The target is a helix-turn-helix transcriptional regulator from Gammaproteobacteria: MSNLQQPTLAVDRIISRAEFRSLTGISRTTEWRLSQKGLLPDCVIIDNVNLGYRESSYGIWLDKNSFAA

The starting antibody Fv, with heavy (HC) and light (LC) chains each numbered sequentially: VH: QVQLVQSGAEVKKPGASVKVSCKASGYTFRYYPMHWVRQAPGQGLEWMGRILPLYGRTKYAPRLQDRVTMTRDTSTSTVYMELSSLRSEDTAVYYCARGPNIKKDYWGQGTTVTVSS VL: DVVMTQSPLSLPVTLGQPASISCKSSQSLLDEFGIMSLNWFQQRPGQSPRRLIYWASNRASGVPDRFSGSGSGTDFTLKISRVEAEDVGVYYCMQSSESSLTFGQGTRLEIK

Computed backbone of the complex, before any changes:
């Protein structure tokens, strides 16, 4: 059977913390404060290193947050 | 450099529909929400809704949600806003505006839509 | 919907003097994450709007420090310490604490 129409072939890549700050305009200090309050997208932690946020988690977070123009 | 370029002015009759485009360049299109804001002549700003291009998810202002549809085409980095069942009070300038960067926003040049009876 | 009420609606100011614009929301603007999501926008004549202030008191990029925002809960203020000719335009507050966004009705700032 062919899987040519499979829409989930896209990788759920990790948006680095630096990239997240560039996307949102949030400072490093603000990102840290928000993380302490649980106000960021779900992060990926491997060996106690925060690698950033999955695209899917970023999308969910954007849908919940009304960052306006 | 970031640019948002909107389609040209439109003249419509009541009951028709209008579809305004907003072509984005200079950034990674899928990661930034696109908002639509309109302004009737001599009036204030009214938020219409926004689309998240990553997955095409939308939220619309409750007053407009029965008449507005927002879509995107990731291959052309373009967002569309369609407003149906037009009335004279829909005469306005329609802006697209890029989120979610809270420190800098970018706005399209505006598209004038005129609904004449 | 959250109603945003601005005052005054018209604000004539002498060049070099301070200006103050009030915005009141019909309910607290604390979002579900505890952030006060109140924004101020400027629209100069014939131009697209631009953001001046985010989260009640933070200046957007490139905004002169003569602009400042303050307030909390339901009462917010935009201040211009010394009005300049380029500050002529309409100023809007906008709440982003709910799933839909709403603007105040605008304050027209004019030089008298």
């Amino acid at each position: 059977m062919s899987n040519l129409q499979q829409p989930t072939l896209a990788v759920d890549r990790i948006i680095s913390r630096a990239e997240f700050r560039s996307l949102t305009g949030i400072s490093r200090t603000t990102e840290w404060r928000l993380s302490q309050k649980g106000l960021l997208p779900d992060c990926v932690i491997i060996d106690n290193v925060n690698l950033g946020y999955r695209e899917s988690s970023y999308g969910i977070w954007l849908d919940k947050n009304s960052f306006a123009a | 450099q970031v640019q948002l370029v909107q389609s040209g002015a439109e003249v419509k009759k009541p009951g028709a529909s209008v579809k305004v485009s907003c072509k984005a360049s200079g950034y990674t299109f899928r990661y930034y929400p696109m908002h639509w804001v309109r302004q009737a002549p001599g009036q204030g700003l009214e938020w219409m809704g926004r689309i998240l291009p990553l997955y095409g998810r939308t939220k619309y202002a409750p007053r407009l949600q029965d008449r507005v549809t927002m879509t995107r085409d990731t291959s052309t980095s373009t967002v569309y806003m369609e407003l149906s069942s037009l009335r004279s009070e829909d005469t306005a300038v329609y802006y697209c505006a890029r989120g979610p960067n809270i420190k800098k926003d970018y706005w399209g040049q505006g598209t004038t839509v005129t609904v004449s009876s | 919907d959250v109603v945003m009420t601005q005052s005054p609606l018209s604000l004539p100011v002498t060049l070099g003097q301070p200006a103050s614009i009030s915005c009141k929301s019909s309910q607290s603007l604390l979002d579900e994450f505890g952030i006060m999501s109140l924004n101020w926008f400027q629209q100069r004549p014939g131009q697209s709007p631009r953001r001046l202030i985010y989260w009640a008191s933070n200046r957007a990029s490139g905004v002169p420090d003569r602009f400042s925002g303050s307030g909390s809960g339901t009462d917010f203020t935009l201040k211009i310490s010394r009005v300049e000719a380029e500050d002529v335009g309409v100023y809007y507050c906008m709440q982003s604490s709910e799933s839909s966004l709403t603007f105040g009705q605008g304050t027209r700032l004019e030089i008298k």

All structures and changes in binding here are computed, not measured.

Step 1 changes LC glutamate 32 to lysine and LC glutamate 98 to glutamine. Glu32 has no stable contact, while the Glu98 backbone hydrogen-bonds to target Ser66. Introduced into the starting design, the pair produces a predicted gain in binding, and this becomes the running best. LC Lys32 hydrogen-bonds to target Asn65, the likelier source of the gain, since LC Gln98 only grazes target Ser66.

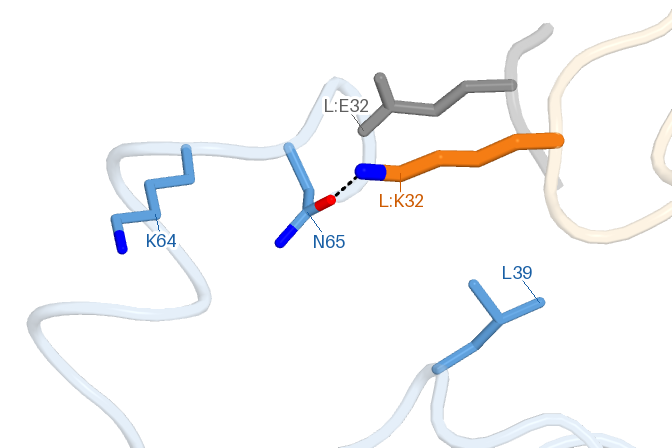
LC glutamate 32 to lysine near target Leu39, Lys64 and Asn65, with the old binder overlaid on the new pose (old side chain gray, new orange, target blue). Throughout, dashed lines are the polar contacts of just the one model drawn; the description keeps to bonds found in a majority of the models.

Step 2 changes HC arginine 30 to serine and HC leucine 52 to aspartate. Arg30 salt-bridges target Glu55, and Leu52 rests against target Leu62 and Asp63. Placed in the running best, they shift predicted binding very unfavorably. No reliable pose emerges, but losing a salt bridge and putting an acid beside target Asp63 could both hurt.

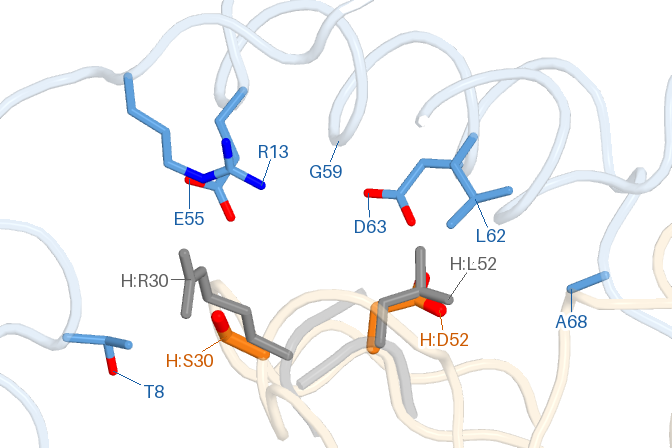
HC leucine 52 to aspartate and arginine 30 to serine, with target Arg13, Glu55, Leu62 and Asp63.

Step 3 changes HC glycine 99 to serine, HC lysine 104 to arginine, LC lysine 32 to glutamate and LC serine 99 to aspartate. Only Lys32 has a firm contact, with target Asn65. The modelled interface is likely worse than the running best's. HC Ser99 now meets target Ala69, but the Asn65 hydrogen bond is gone, which may explain the loss.

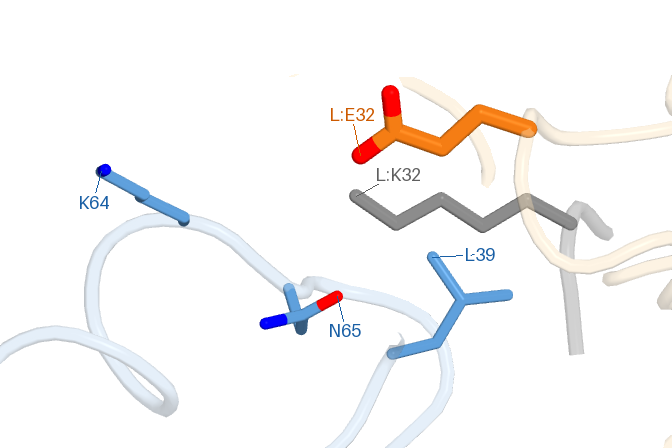
LC lysine 32 to glutamate near target Leu39, Lys64 and Asn65.

Step 4 changes HC arginine 50 to tyrosine, HC arginine 57 to asparagine, LC phenylalanine 33 to aspartate and LC tryptophan 55 to serine. Both arginines salt-bridge target Asp63, Trp55 brushes target Gly25, and Phe33 nestles among target Leu34, Leu39, Trp61, Asn65 and Phe67. This binder should bind much less avidly than the running best. Hydrogen bonds replace the salt bridges, and LC Asp33 loses most of that greasy patch, probably a poor home for a charge.

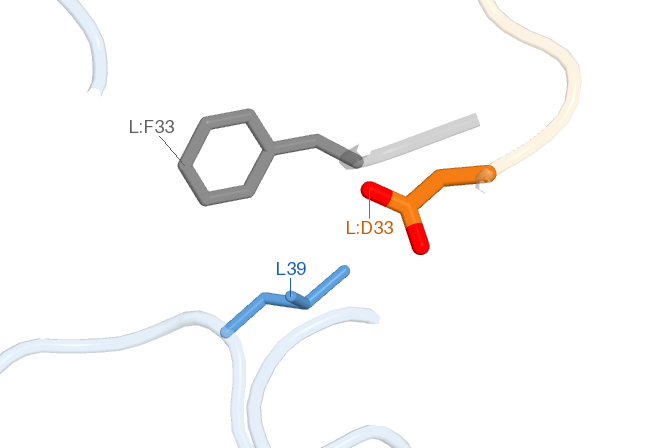
LC phenylalanine 33 to aspartate near target Leu39, with the old binder overlaid on the new pose.

Step 5 changes HC arginine 57 to tyrosine and LC isoleucine 35 to phenylalanine. Arg57 pairs with target Asp63, and Ile35 touches target Phe67. Predicted affinity turns out higher, so both replacements are kept. HC Tyr57 lies against Asp63 without the salt bridge, and LC Phe35 makes only glancing contacts. The gain may be indirect: HC Tyr55 reaches target Pro7, and HC Asn101 hydrogen-bonds to the target Ser22 backbone.

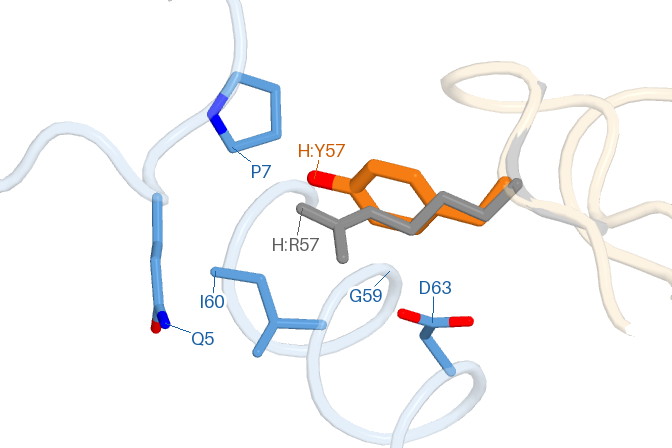
HC arginine 57 to tyrosine near target Pro7, Gly59, Ile60 and Asp63.

Step 6 changes HC arginine 30 to asparagine and LC phenylalanine 33 to glutamate. The originals engage target Glu55 and the hydrophobic patch, respectively. Expected affinity afterward: sharply reduced. HC Asn30 holds no contact, and LC Glu33 keeps only target Leu39. Either the lost salt bridge or the lost burial could be responsible.

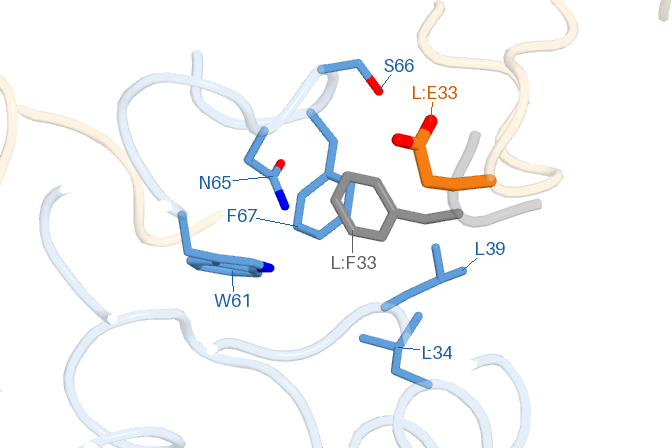
LC phenylalanine 33 to glutamate near target Leu34, Leu39, Trp61 and Phe67.

Step 7 changes HC arginine 50 to histidine and LC phenylalanine 33 to valine, altering the partners of target Asp63 and the same patch. Together they produce a large predicted loss in binding. HC His50 loses Asp63, and LC Val33 retains only target Leu34 and Leu39. Both side chains seem too short, although their effects cannot be separated.

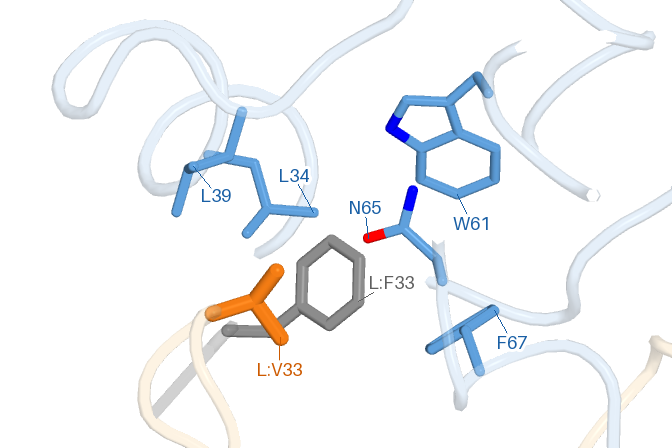
LC phenylalanine 33 to valine near target Leu34, Leu39, Trp61 and Phe67.

Step 8 changes HC tyrosine 31 to lysine and HC leucine 52 to aspartate. Tyr31 hydrogen-bonds to target Arg13 and Glu55 and sits against Ile15, Leu23 and Tyr58, while Leu52 touches target Leu62 and Asp63. Computed binding shifts very unfavorably. There is no trustworthy pose to inspect, but charges plausibly suit neither packing site.

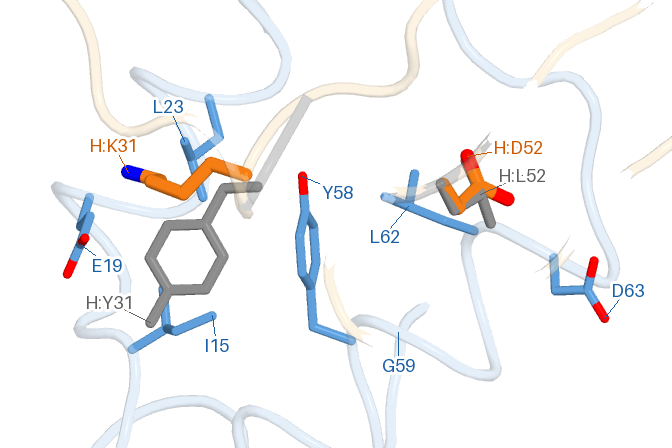
HC tyrosine 31 to lysine and leucine 52 to aspartate, overlaid on the earlier pose near target Ile15, Leu23, Tyr58 and Leu62.

Step 9 changes HC arginine 30 to histidine and HC leucine 54 to arginine. Both originals contact target Glu55. The modelled interface is likely far worse than the running best's. HC His30 loses the salt bridge and HC Arg54 takes it over, suggesting that a bridge from another position is no substitute for the original arrangement.

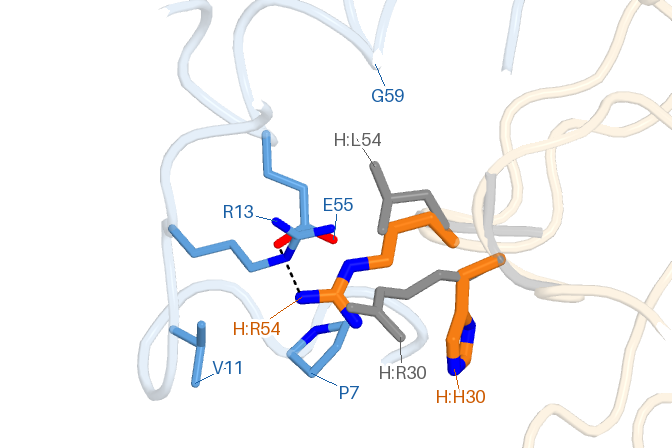
HC leucine 54 to arginine and arginine 30 to histidine near target Arg13 and Glu55.

Step 10 changes HC proline 33 to leucine, HC threonine 58 to isoleucine, HC glycine 99 to leucine and LC serine 99 to leucine. Pro33 rests on target Leu62, and the others touch little or nothing. This binder should bind more avidly, and all four carry forward. HC Leu33 meets target Ala68 and forms a backbone hydrogen bond with Ala69, while LC Leu99 contacts target Asn65. Removing proline frees a backbone NH, which may help hold the target's tail.

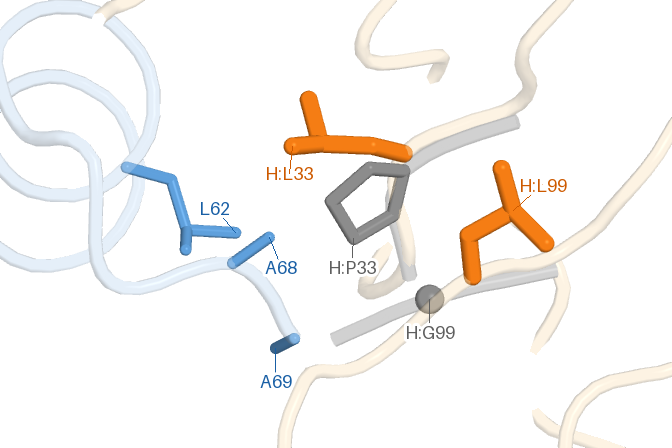
HC proline 33 to leucine and glycine 99 to leucine near target Leu62, Ala68 and Ala69.

Step 11 changes HC tyrosine 57 to proline and LC serine 97 to aspartate. Tyr57 now covers target Gly59, Ile60 and Asp63, and Ser97 grazes target Ser66. Predicted affinity turns out lower. HC Pro57 keeps only Asp63, and the lost coverage probably outweighs a new backbone hydrogen bond from LC Asp97 to Ser66.

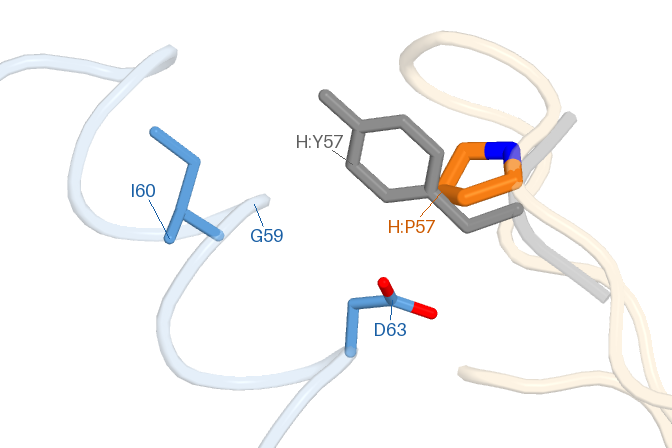
HC tyrosine 57 to proline near target Gly59, Ile60 and Asp63.

Step 12 changes HC arginine 30 to glutamate, tyrosine 31 to tryptophan, isoleucine 102 to leucine and lysine 103 to phenylalanine. The first two grip the region around target Glu55, and the others meet the target's Ser22 to Ile26 stretch. Expected affinity: greatly reduced. No dependable pose results, so repulsion between HC Glu30 and target Glu55, or crowding by tryptophan, remains conjecture.

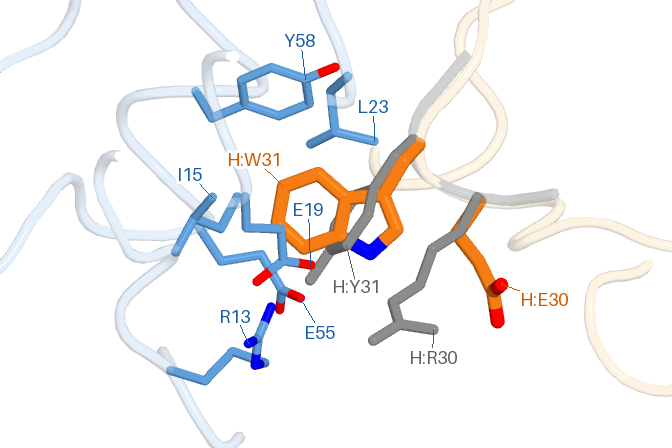
HC tyrosine 31 to tryptophan and arginine 30 to glutamate, overlaid on the earlier pose near target Arg13, Leu23, Glu55 and Tyr58.

Step 13 changes HC proline 100 to aspartate and HC isoleucine 102 to threonine. Pro100 touches target Ala69, and Ile102 touches target Gly25 and Ile26. They produce essentially no net change in predicted binding, and the running best stays. Both new residues make only light contact, perhaps offset by new hydrogen bonds from HC Asn101 and LC Ser97 to target Phe67 and Ser66.

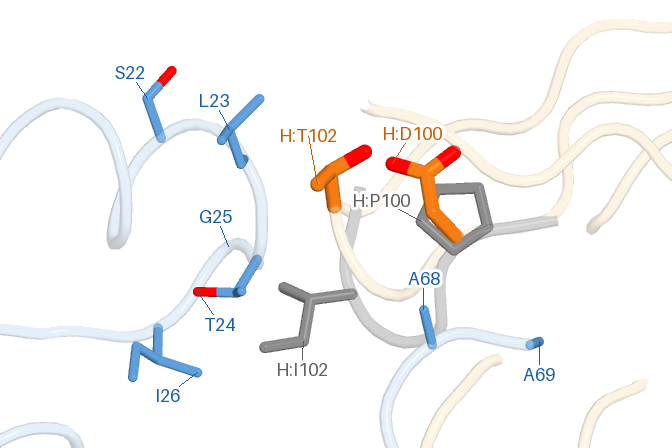
HC isoleucine 102 to threonine and proline 100 to aspartate near target Gly25, Ile26 and Ala69.

Step 14 changes HC tyrosine 31 to arginine, HC tyrosine 32 to histidine, LC phenylalanine 35 to arginine and LC leucine 99 to isoleucine. Their target partners include, in order, Arg13 and Glu55, Leu23 and Ala69, Phe67, and Asn65. Modelled binding shifts very unfavorably. Much of the packing survives and HC Arg31 salt-bridges target Glu19 and Glu55, so the contacts explain little. Burying charge and losing the tyrosine's bond to Arg13 may be costly.

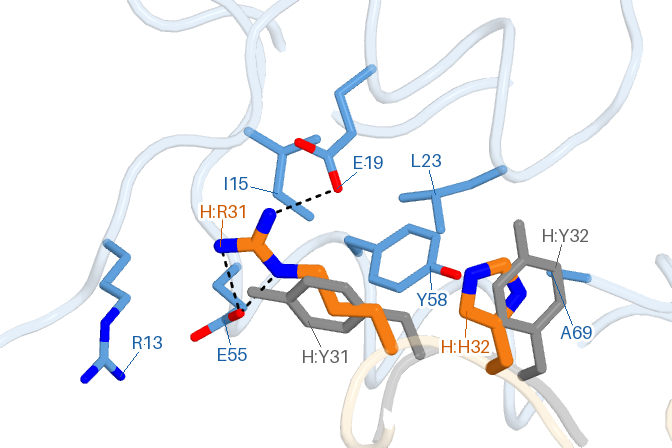
HC tyrosine 31 to arginine and tyrosine 32 to histidine near target Arg13, Glu19, Leu23 and Glu55.

Step 15 changes HC leucine 54 to arginine, asparagine 101 to phenylalanine, isoleucine 102 to phenylalanine and lysine 103 to tyrosine. Leu54 touches target Glu55, Asn101 bonds backbone to backbone with target Ala68, and the others lie around target Gly25. The computed interface is likely far worse than the running best's. All four new residues make contact, but HC Tyr32 and Leu33 lose target Ala68 and Ala69, so the added bulk may displace the tail.

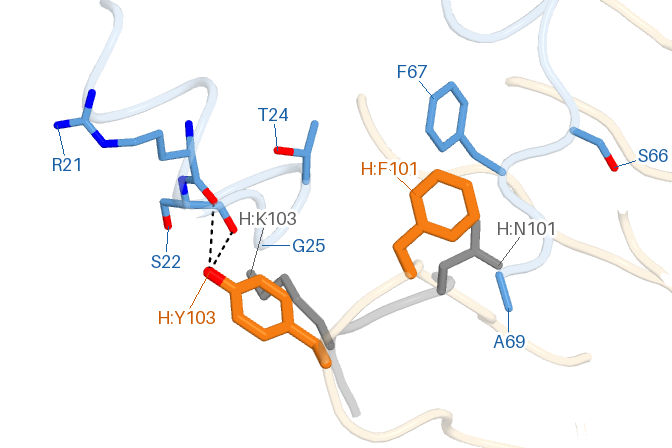
HC lysine 103 to tyrosine and asparagine 101 to phenylalanine near target Ser22, Gly25, Phe67 and Ala69.

Step 16 changes HC tyrosine 57 to arginine and LC serine 100 to proline. Tyr57 spans target Gly59, Ile60 and Asp63, while Ser100 has no stable contact. This binder should bind less avidly than the running best. HC Arg57 regains the Asp63 salt bridge but covers less helix, and HC Tyr32 and Leu33 again lose the tail. Coverage may matter more than charge here, though the proline could contribute.

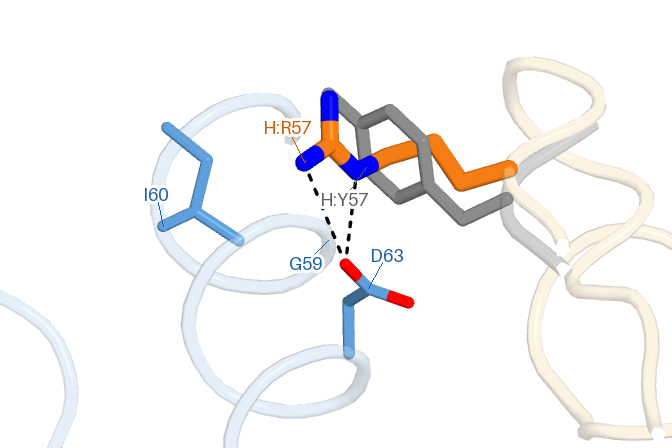
HC tyrosine 57 to arginine near target Gly59, Ile60 and Asp63.

The overall best combines steps 1, 5 and 10, has a confidently modelled interface, and is predicted to bind far better than the start: VH: QVQLVQSGAEVKKPGASVKVSCKASGYTFRYYLMHWVRQAPGQGLEWMGRILPLYGYIKYAPRLQDRVTMTRDTSTSTVYMELSSLRSEDTAVYYCARLPNIKKDYWGQGTTVTVSS VL: DVVMTQSPLSLPVTLGQPASISCKSSQSLLDKFGFMSLNWFQQRPGQSPRRLIYWASNRASGVPDRFSGSGSGTDFTLKISRVEAEDVGVYYCMQSSQLSLTFGQGTRLEIK

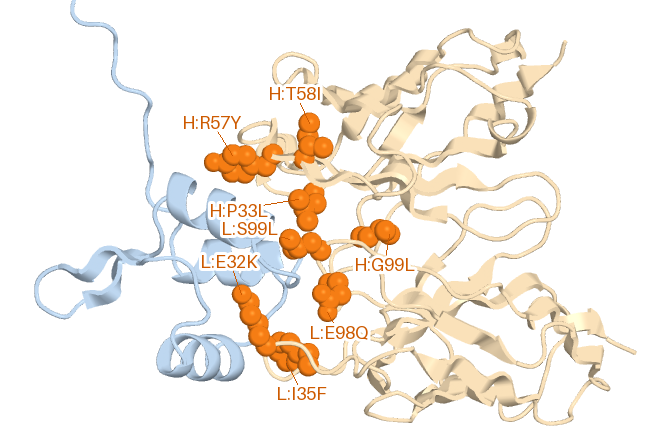
The final complex, with the target pale blue, the binder pale orange and side chains that differ from the start as orange spheres.

Because replacements always came in groups, individual preferences are inferences. The predictions favor two aromatic anchors: HC Tyr31 against target Ile15, Leu23 and Tyr58, and LC Phe33 in the target patch formed by Leu34, Leu39, Trp61 and Phe67. They also favor arginines at HC 30 and 50, paired with target Glu55 and Asp63, and uncharged packing along that helix from HC Leu52, Leu54 and Tyr57. Toward the target's tail, they favor leucine at HC 33, plus LC Lys32 and Leu99 beside target Asn65.

HC 100 and 102 appear to tolerate small polar residues. The models disfavor charging or shrinking the anchors, putting an acid at HC 52, crowding HC 101 to 103 with aromatics, and trading good packing for an extra salt bridge.